# Nanobody substitutions against a Phage Tail Collar domain protein

Target: Phage Tail Collar domain protein, from *Azospirillum lipoferum*

Target sequence: MMEYLISDIILLACSYVPESFLPCDGSIVPIAQYQALYSLIGTQYGGDGRTTFGLPNLKGKEPLPTLHYVICYNGYYPPRPA

Starting nanobody: QVQLQESGGGLVQAGGSLRLSCTASGRTFSLAAMGWFRQAPGKEREFVATVFWDGRSTDYADSVKGRFTISRDNAKNTVYLQMNSLKPEDTAVYYCAAAERVTTLRNAEYDYWGQGTQVTVSS

Backbone model:
């Protein structure tokens, strides 16, 4: 069981997107399926804020072309500062 | 690691109101979602309402929408359920629940549970 915060972005060398992560490819995704992630990142990466929101787009920003960024959508909720 | 304590249950007439409270202790900074489930005699435990850590993102059972309001005070590690327009069908033991890991409120795995508080609504 991995211990990541929702919204953590990590760089991976493996060829697939692990469980609990989405690719940082700028996709527009449904709020209903990713409620916790939406509550943290809102629409700052796109989407209509009613049924959809956007993921960060980090394609082409990797140090090597075989690496890819992914974002955690299921994990620990980052606590707010007091 | 987390203990939950409910309060505020009791007997109330139909149409009345009650406010339930649940205070968390222990490792409370990691509780992504908190909320309420209920179980009437002879029935399965059912979802009532939950809220994310942000205090704003909520989900409610259809049977309680418009009558119940959930809120959360993270400074006190407490979640509240304001129950208005109560009906005899709301009679149940109400359980506080909390989850450390979530994707959605409805489908979260609630790992921590309180002992329950009885709510009885007389006609």
């Amino acid at each position: 069981m991995m211990e990541y915060l929702i919204s953590d972005i990590i760089l991976l060398a493996c060829s697939y997107v692990p469980e609990s992560f989405l690719p940082c490819d700028g996709s527009i995704v449904p709020i209903a399926q990713y409620q916790a992630l939406y509550s943290l990142i809102g629409t700052q990466y796109g989407g209509d804020g009613r049924t959809t929101f956007g993921l960060p787009n980090l394609k082409g920003k990797e140090p090597l072309p075989t690496l890819h960024y992914v974002i955690c959508y299921n994990g620990y909720y980052p606590p707010r500062p007091a | 690691q987390v203990q939950l304590q409910e309060s505020g249950g009791g007997l109330v007439q139909a149409g009345g109101s009650l406010r339930l409270s649940c205070t968390a202790s222990g490792r409370t900074f990691s509780l992504a979602a908190m909320g309420w489930f209920r179980q009437a005699p002879g029935k399965e435990r059912e979802f009532v309402a939950t809220v994310f850590w942000d205090g704003r993102s909520t989900d409610y059972a259809d049977s309680v929408k418009g009558r119940f309001t959930i809120s959360r005070d993270n400074a006190k590690n407490t979640v509240y359920l304001q129950m208005n327009s109560l009906k005899p069908e709301d009679t149940a033991v109400y359980y506080c629940a909390a989850a450390e890991r979530v994707t959605t409120l409805r489908n979260a795995e609630y790992d921590y549970w309180g002992q329950g508080t009885q709510v009885t609504v007389s006609s």

Every structure and outcome on this page is a structure prediction model's view of the interface, not a lab result.

## Glutamine in place of Phe52

Under glutamine in place of Phe52, predicted affinity for the target went down. Phe52 sits in CDR2, the second of the nanobody's three binding loops. Neither the starting design nor this mutant was placed on the target with any confidence, so there were no contacts to compare. The substitution trades an aromatic ring for a flexible polar chain, and losing the ring's nonpolar surface may have been the cost. The starting design remained the running best.

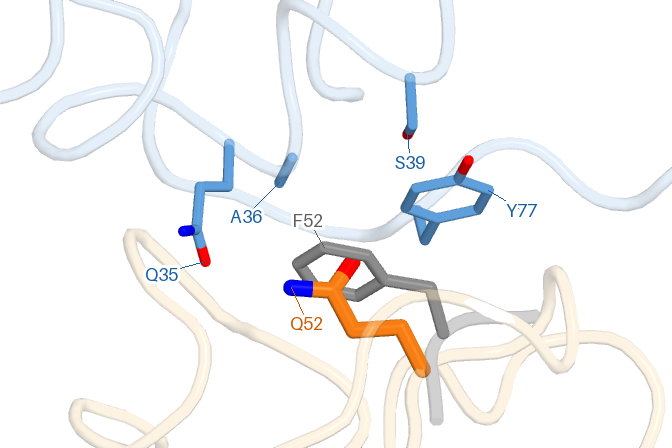
Close-up of glutamine (orange) in place of Phe52 (gray), with target residues Gln35, Ala36, Ser39 and Tyr77 in blue. Dashes in these pictures mark polar contacts in a single prediction; the text goes by what most predictions agree on, which may be fewer bonds.

## Tryptophan in place of Phe52

On the matter of tryptophan in place of Phe52, predicted binding suffered. This mutant kept an aromatic side chain at the same CDR2 position but made it larger. The model again gave no dependable placement, so the contacts can't say why. Since tryptophan is aromatic too, ring character alone was evidently not enough in the model, and the extra size may have been a problem. The starting design stayed in place.

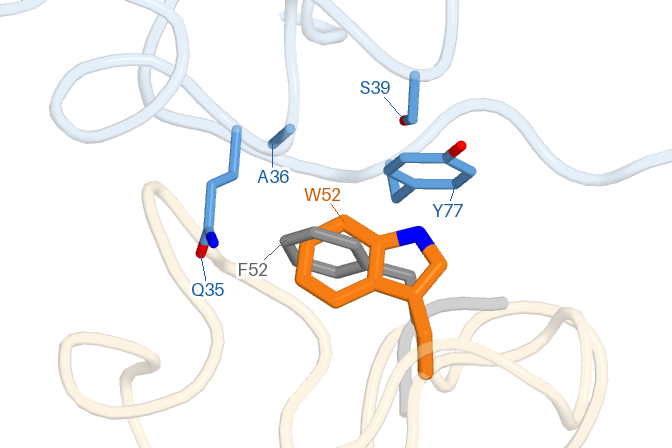
Close-up of tryptophan in place of Phe52, with target residues Gln35, Ala36, Ser39 and Tyr77.

## Leucine in place of Asp54 and leucine in place of Thr103

The variant with leucine in place of both Asp54 and Thr103, modelled in complex with the target, was seemingly a weaker binder. Asp54 is in CDR2 and Thr103 in CDR3, the third binding loop. The substitutions removed a negative charge from one and a hydroxyl group from the other, leaving nonpolar side chains at both. That loss of polarity may have hurt, but without a trustworthy pose it is only a guess, and the pair can't be split into separate effects. The running best was unchanged.

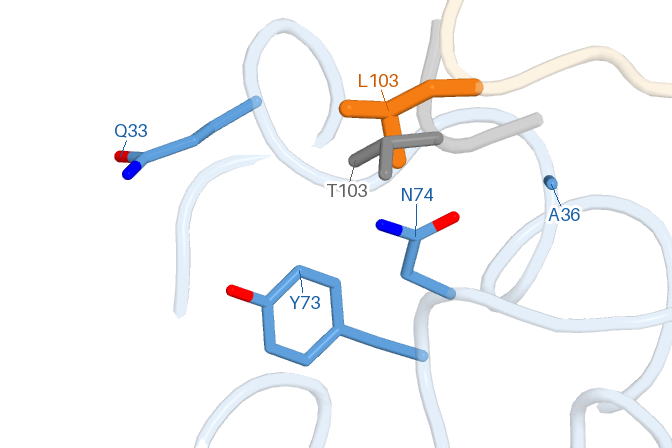
Close-up of leucine in place of Thr103, with target residues Gln33, Ala36, Tyr73 and Asn74.

## Asparagine in place of Asp54 and valine in place of Leu105

If we introduced asparagine in place of Asp54 together with valine in place of Leu105, what we saw was looser predicted binding. Asparagine is close to aspartate in size but uncharged. Valine, in CDR3, is a slightly smaller nonpolar side chain than leucine and may have filled its space less well. The interface was still unresolved in the model, so neither substitution can be singled out. The starting design was carried forward once more.

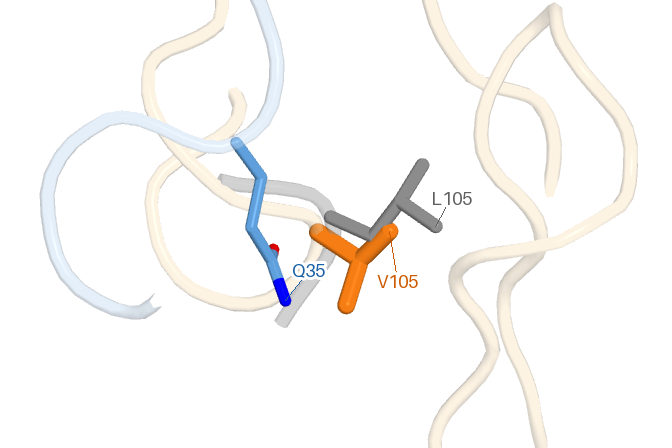
Close-up of valine in place of Leu105, with target residue Gln35.

## Serine in place of Phe29 and threonine in place of Asp54

I'd call serine in place of Phe29 with threonine in place of Asp54 a predicted winner for binding the target. This mutant became the running best, and its interface could now be read.

Ser29, in CDR1, packed against the target's Arg80, and its backbone formed hydrogen bonds with that residue, one of them backbone to backbone. In CDR2, the Thr54 side chain hydrogen-bonded to the backbone of the target's Ser39 and packed on it. Serine is far smaller than phenylalanine, which may have let CDR1 come close to Arg80. The two substitutions arrived together, so the gain belongs to the pair.

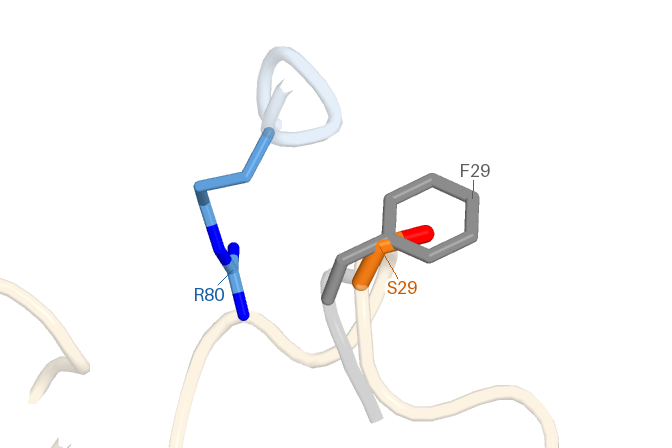
Close-up of serine in place of Phe29, with the old binder laid onto the new pose and target residue Arg80.

## Tyrosine in place of Phe52 and phenylalanine in place of Leu105

Annotation for tyrosine in place of Phe52 with phenylalanine in place of Leu105: probably a much worse binder. In the running best, Phe52 packed on the target's Gln35, Ala36, Ser39 and Tyr77, while the backbone of Leu105 hydrogen-bonded to Gln35. The mutant had no reliable pose in which to look for either. Tyrosine adds a polar hydroxyl to the ring, which may sit poorly in that mostly packed contact, but the bulkier residue at 105 could equally be to blame. The running best stood.

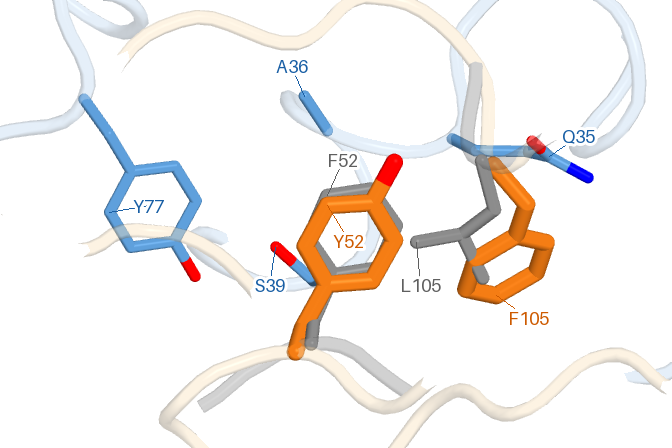
Close-up of tyrosine in place of Phe52 and phenylalanine in place of Leu105, with target residues Gln35, Ala36, Ser39 and Tyr77.

## Methionine in place of Val102 and phenylalanine in place of Thr103

Under methionine in place of Val102 and phenylalanine in place of Thr103, predicted affinity for the target went down sharply. Val102 had only light contact with the target's Ile6 and Ala36. Thr103 did more: its backbone bonded with the backbones of Gln35 and Ala36, and the residue also packed on Tyr73 and hydrogen-bonded to Asn74. The confident pose was lost in the mutant. Phenylalanine is larger than threonine and can't replace its hydroxyl, a plausible cause, though the methionine was never tested separately. The mutant was dropped.

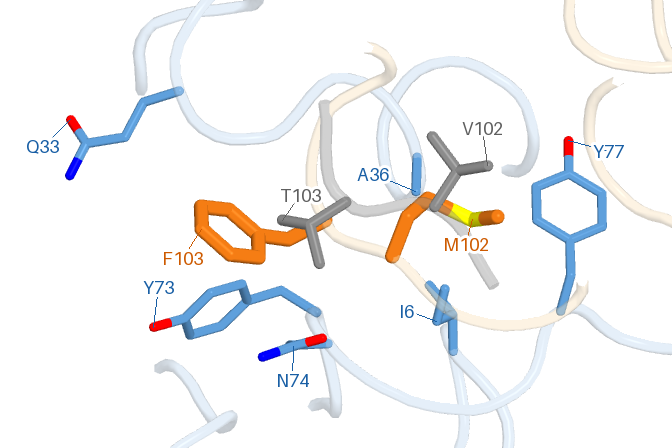
Close-up of methionine in place of Val102 and phenylalanine in place of Thr103, with target residues Ile6, Gln33, Ala36, Tyr73, Asn74 and Tyr77.

## Asparagine in place of Thr103

On the matter of asparagine in place of Thr103, predicted binding was essentially unaffected. Asn103 kept a backbone bond with the target's Ala36 but lost the one with Gln35, along with the packing on Tyr73 and the hydrogen bond to Asn74. Elsewhere, the backbone bonds from the binder's Ser29 and Leu31 to Arg80 disappeared, apart from Ser29's backbone-to-backbone bond, while the binder's Asn77 gained a bond to Arg80. Asparagine is also small and polar, which may be why the model tolerated it. With no clear gain, the running best kept threonine.

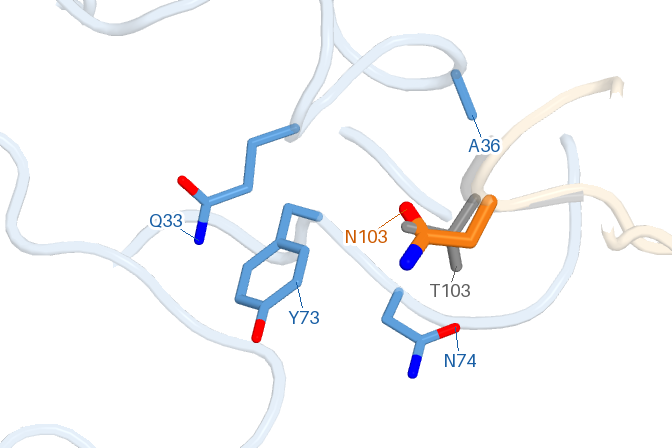
Close-up of asparagine in place of Thr103, with target residues Gln33, Ala36, Tyr73 and Asn74.

## Arginine in place of Ser30 and leucine in place of Arg56

The variant with arginine in place of Ser30 and leucine in place of Arg56, modelled in complex with the target, was seemingly a stronger binder. It became the running best.

The contacts don't explain this well. Residue 30, in CDR1, only grazed the target's Pro79 and Arg80 both before and after. In CDR2, Arg56 had hydrogen-bonded to the backbones of Tyr38 and Ser39 and packed on both, as well as on Gly42; Leu56 kept only the packing on Ser39. The binder's Arg101 also lost its contact with Tyr76. The mutant therefore improved despite fewer visible contacts, and credit can't be divided between the substitutions.

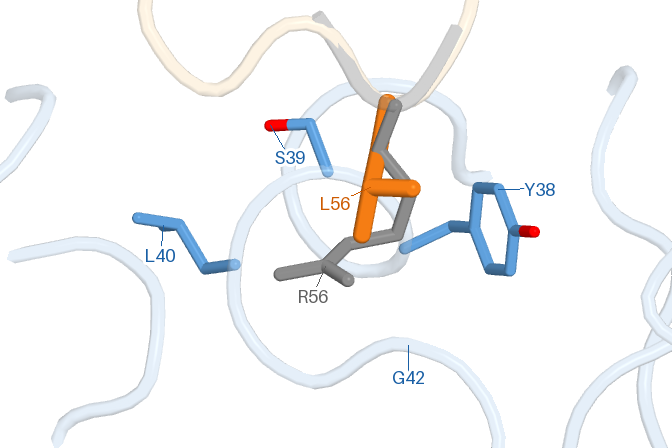
Close-up of leucine in place of Arg56, with target residues Tyr38, Ser39, Leu40 and Gly42.

## Tyrosine in place of Thr54 and asparagine in place of Thr104

If we introduced tyrosine in place of Thr54 and asparagine in place of Thr104, what we saw was far looser predicted binding. Thr54 had been hydrogen-bonding through its side chain to the backbone of the target's Ser39, and Thr104, in CDR3, had packed on Gln35. The model no longer placed the mutant confidently. Tyrosine is much bulkier than threonine and may not fit so close to Ser39, but the change at 104 clouds that reading. The running best was retained.

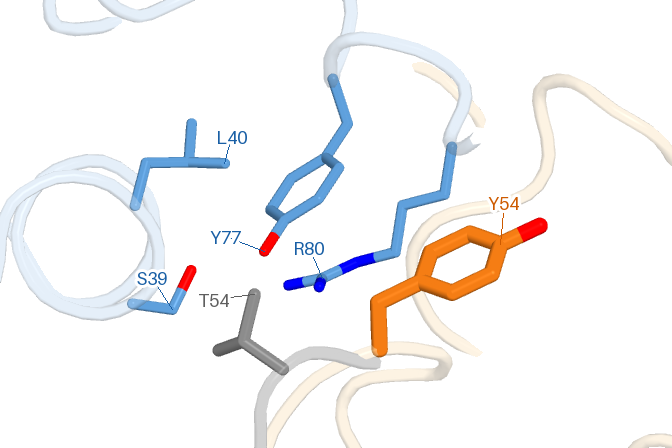
Close-up of tyrosine in place of Thr54, with target residues Ser39, Leu40, Tyr77 and Arg80.

## Lysine in place of Ser29 and histidine in place of Thr103

I'd call lysine in place of Ser29 with histidine in place of Thr103 a predicted loser for binding the target. Lys29 kept its backbone-to-backbone bond with the target's Arg80 and still packed there, but another backbone bond to Arg80 was lost, as were those from the binder's Thr28 and Leu31. His103 packed on Tyr73 but gave up the bonds to Gln35 and Asn74. New contacts from the binder's Asn77 to Arg80 and from its Arg101 to Tyr76 didn't make up for this. Both incoming side chains are larger than the ones they replaced, which may have disturbed two close-fitting spots. The earlier design held its place.

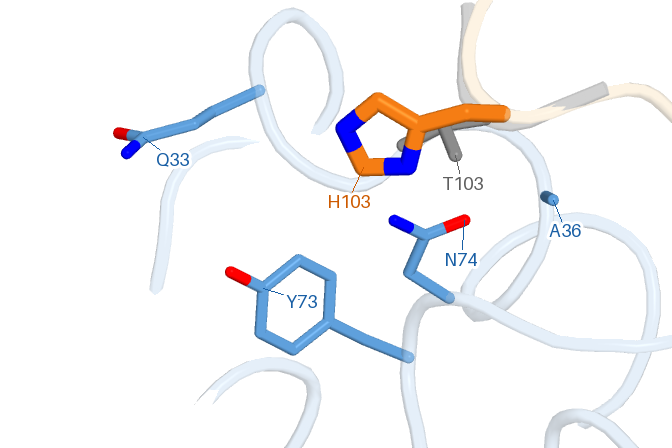
Close-up of histidine in place of Thr103, with target residues Gln33, Ala36, Tyr73 and Asn74.

## Asparagine in place of Leu56 and methionine in place of Leu105

Annotation for asparagine in place of Leu56 with methionine in place of Leu105: probably a much worse binder. Leu56 had packed on the target's Ser39, and the backbone of Leu105 had hydrogen-bonded to Gln35. Neither contact could be traced in the mutant, whose pose was not dependable. Asparagine gives up leucine's nonpolar surface, one possible reason, but the pair leaves the blame unassigned. The running best did not change.

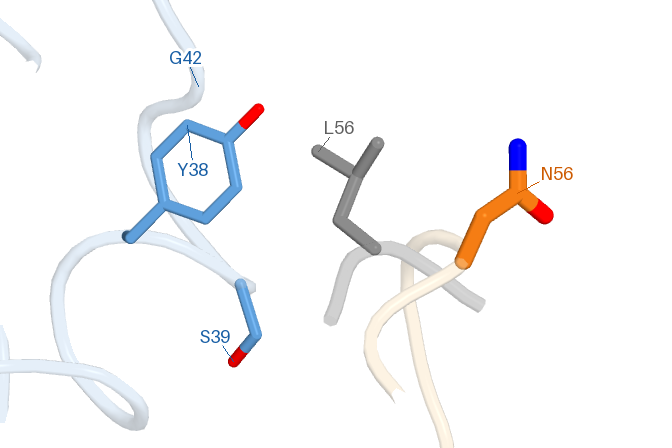
Close-up of asparagine in place of Leu56, with target residues Tyr38, Ser39 and Gly42.

## Tyrosine in place of Ser57

Under tyrosine in place of Ser57, predicted affinity for the target went up, and the mutant became the running best. Ser57, in CDR2, had touched only the target's Tyr38. Tyr57 kept that contact, added packing on Ile31 and Gln35, and formed a hydrogen bond to Gln35. A large aromatic side chain with a hydroxyl can offer both packing surface and polarity, which probably suits this mixed patch. As the only substitution made, it can take the credit for the predicted gain.

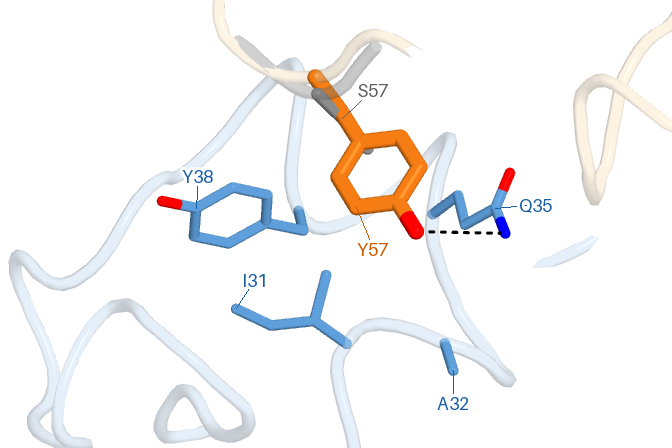
Close-up of tyrosine in place of Ser57, with target residues Ile31, Ala32, Gln35 and Tyr38.

## Arginine in place of Leu56 and phenylalanine in place of Tyr57

On the matter of arginine in place of Leu56 with phenylalanine in place of Tyr57, predicted binding suffered badly. Phe57 still packed on the target's Ile31, Gln35 and Tyr38 but lost the hydrogen bond to Gln35, as expected without tyrosine's hydroxyl. Arg56 bonded to Tyr38 and to the backbone of Gly49.

Other contacts shifted too. The binder's Trp53 and Glu100 gained contacts with the target's Tyr77, while Thr54 let go of Ser39 and Arg101 lost its salt bridge with Glu3. These losses may have outweighed the gains, but the contacts don't show which substitution drove them. The running best stayed.

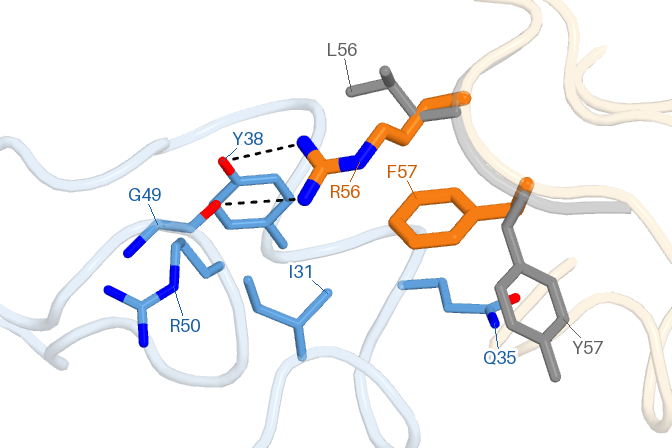
Close-up of arginine in place of Leu56 and phenylalanine in place of Tyr57, with the old binder laid onto the new pose and target residues Ile31, Gln35, Tyr38, Gly49 and Arg50.

## Aspartate in place of Ser29 and asparagine in place of Thr54

The variant with aspartate in place of Ser29 and asparagine in place of Thr54, modelled in complex with the target, was seemingly a far weaker binder. Ser29 had met the target's Arg80 through its backbone, and Thr54 had held the backbone of Ser39 with its side chain. No confident pose survived to show what replaced them. A negative charge near Arg80 might look attractive, but any such benefit evidently did not rescue the pair. The mutant was set aside.

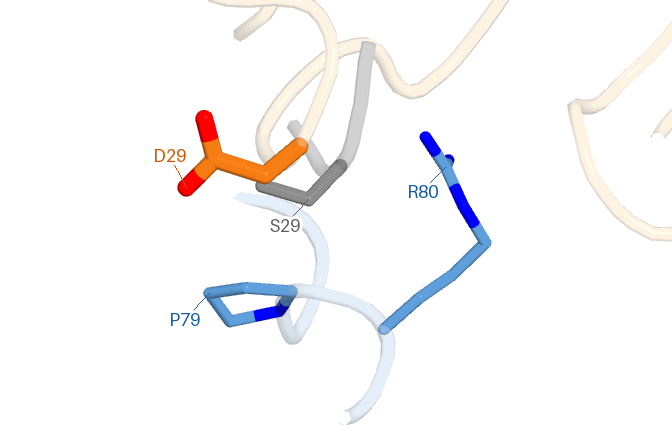
Close-up of aspartate in place of Ser29, with target residues Pro79 and Arg80.

## Glutamate in place of Phe52 and isoleucine in place of Val102

If we introduced glutamate in place of Phe52 and isoleucine in place of Val102, what we saw was much looser predicted binding. Phe52 had packed on the target's Gln35, Ala36, Ser39 and Tyr77, whereas Val102 had only skimmed Ile6 and Ala36. The mutant lacked a trustworthy pose. Glutamate puts a negative charge where a nonpolar ring had been, a likely source of trouble, though the isoleucine was not tested separately. The running best was kept.

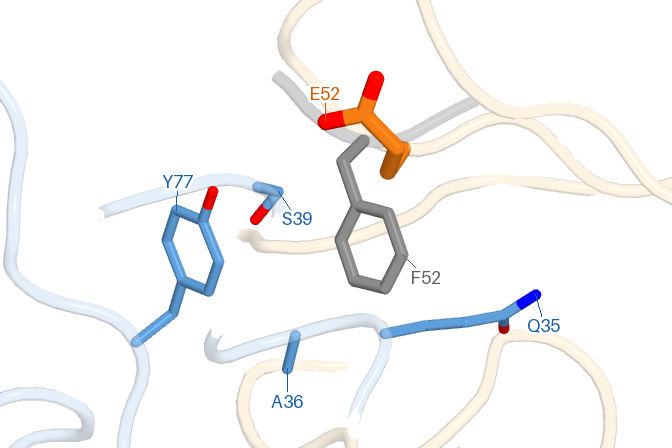
Close-up of glutamate in place of Phe52, with target residues Gln35, Ala36, Ser39 and Tyr77.

## Leucine in place of Phe52

I'd call leucine in place of Phe52 a clear predicted loser for binding the target, with a large drop. Here the interface stayed readable. Leu52 still packed on the target's Gln35 and Ser39 but no longer reached Ala36 or Tyr77, and the neighboring Tyr57 lost its packing on Tyr38. Leucine is nonpolar but lacks the flat aromatic ring, so it probably covered less of this surface. This was a lone substitution, so the predicted loss can be assigned to it. The running best was unchanged.

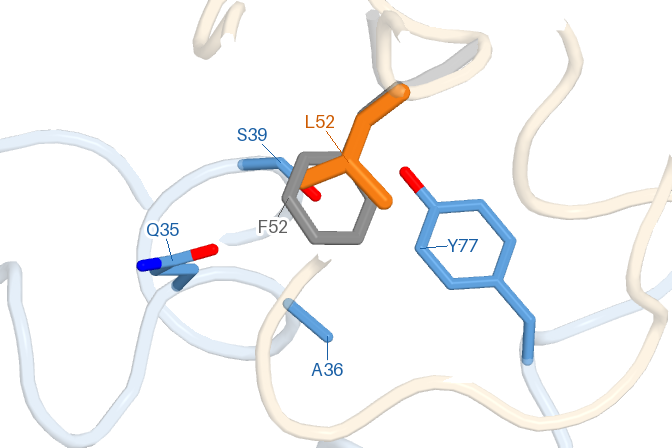
Close-up of leucine in place of Phe52, with target residues Gln35, Ala36, Ser39 and Tyr77.

## The overall best

The best design was the mutant that introduced Tyr57. It also carried Ser29, Arg30, Thr54 and Leu56 from earlier rounds. It was predicted to bind far better than the starting nanobody, with moderate confidence in the modelled interface.

Final sequence: QVQLQESGGGLVQAGGSLRLSCTASGRTSRLAAMGWFRQAPGKEREFVATVFWTGLYTDYADSVKGRFTISRDNAKNTVYLQMNSLKPEDTAVYYCAAAERVTTLRNAEYDYWGQGTQVTVSS

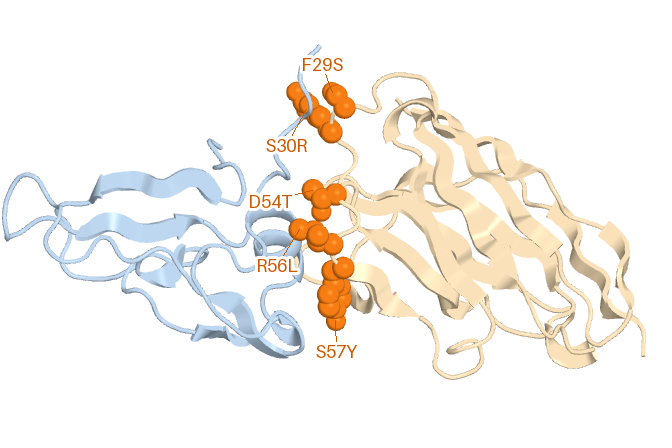
The whole final complex, with the target in pale blue, the binder in pale orange, and the side chains that differ from the start as orange spheres.

## What this target wants from a binder

The predictions favor a CDR2-centered interface on the target's stretch from Ile31 to Ser39, with CDR1 reaching Arg80 and CDR3 lying along Gln35 and Ala36.

Position 52 is the clearest case: keep phenylalanine. Leucine alone was much worse, and glutamine and tryptophan were worse even in the starting design. Tyrosine and glutamate also failed, but with partners.

At 57, the predictions favor tyrosine, which combines packing with a hydrogen bond to Gln35. Phenylalanine there came with another change, so the hydroxyl's value is likely but not proven.

Position 54 seems to want threonine, small and able to bond to the backbone of Ser39. Leucine, asparagine and tyrosine all did poorly there, always in pairs. At 56, leucine came in with a winning pair, and both asparagine and a return to arginine came in losing ones.

In CDR1, a small serine at 29 is favored, since its backbone does much of the work at Arg80. Lysine and aspartate both appeared in weaker pairs. Arg30 is acceptable, but its own contribution is unknown.

In CDR3, position 103 favors a small polar residue: threonine, or asparagine at little predicted cost. Leucine, phenylalanine and histidine came only in losing pairs. Leu105 and Val102 are best left alone, as is Thr104, though none of their replacements was tested singly.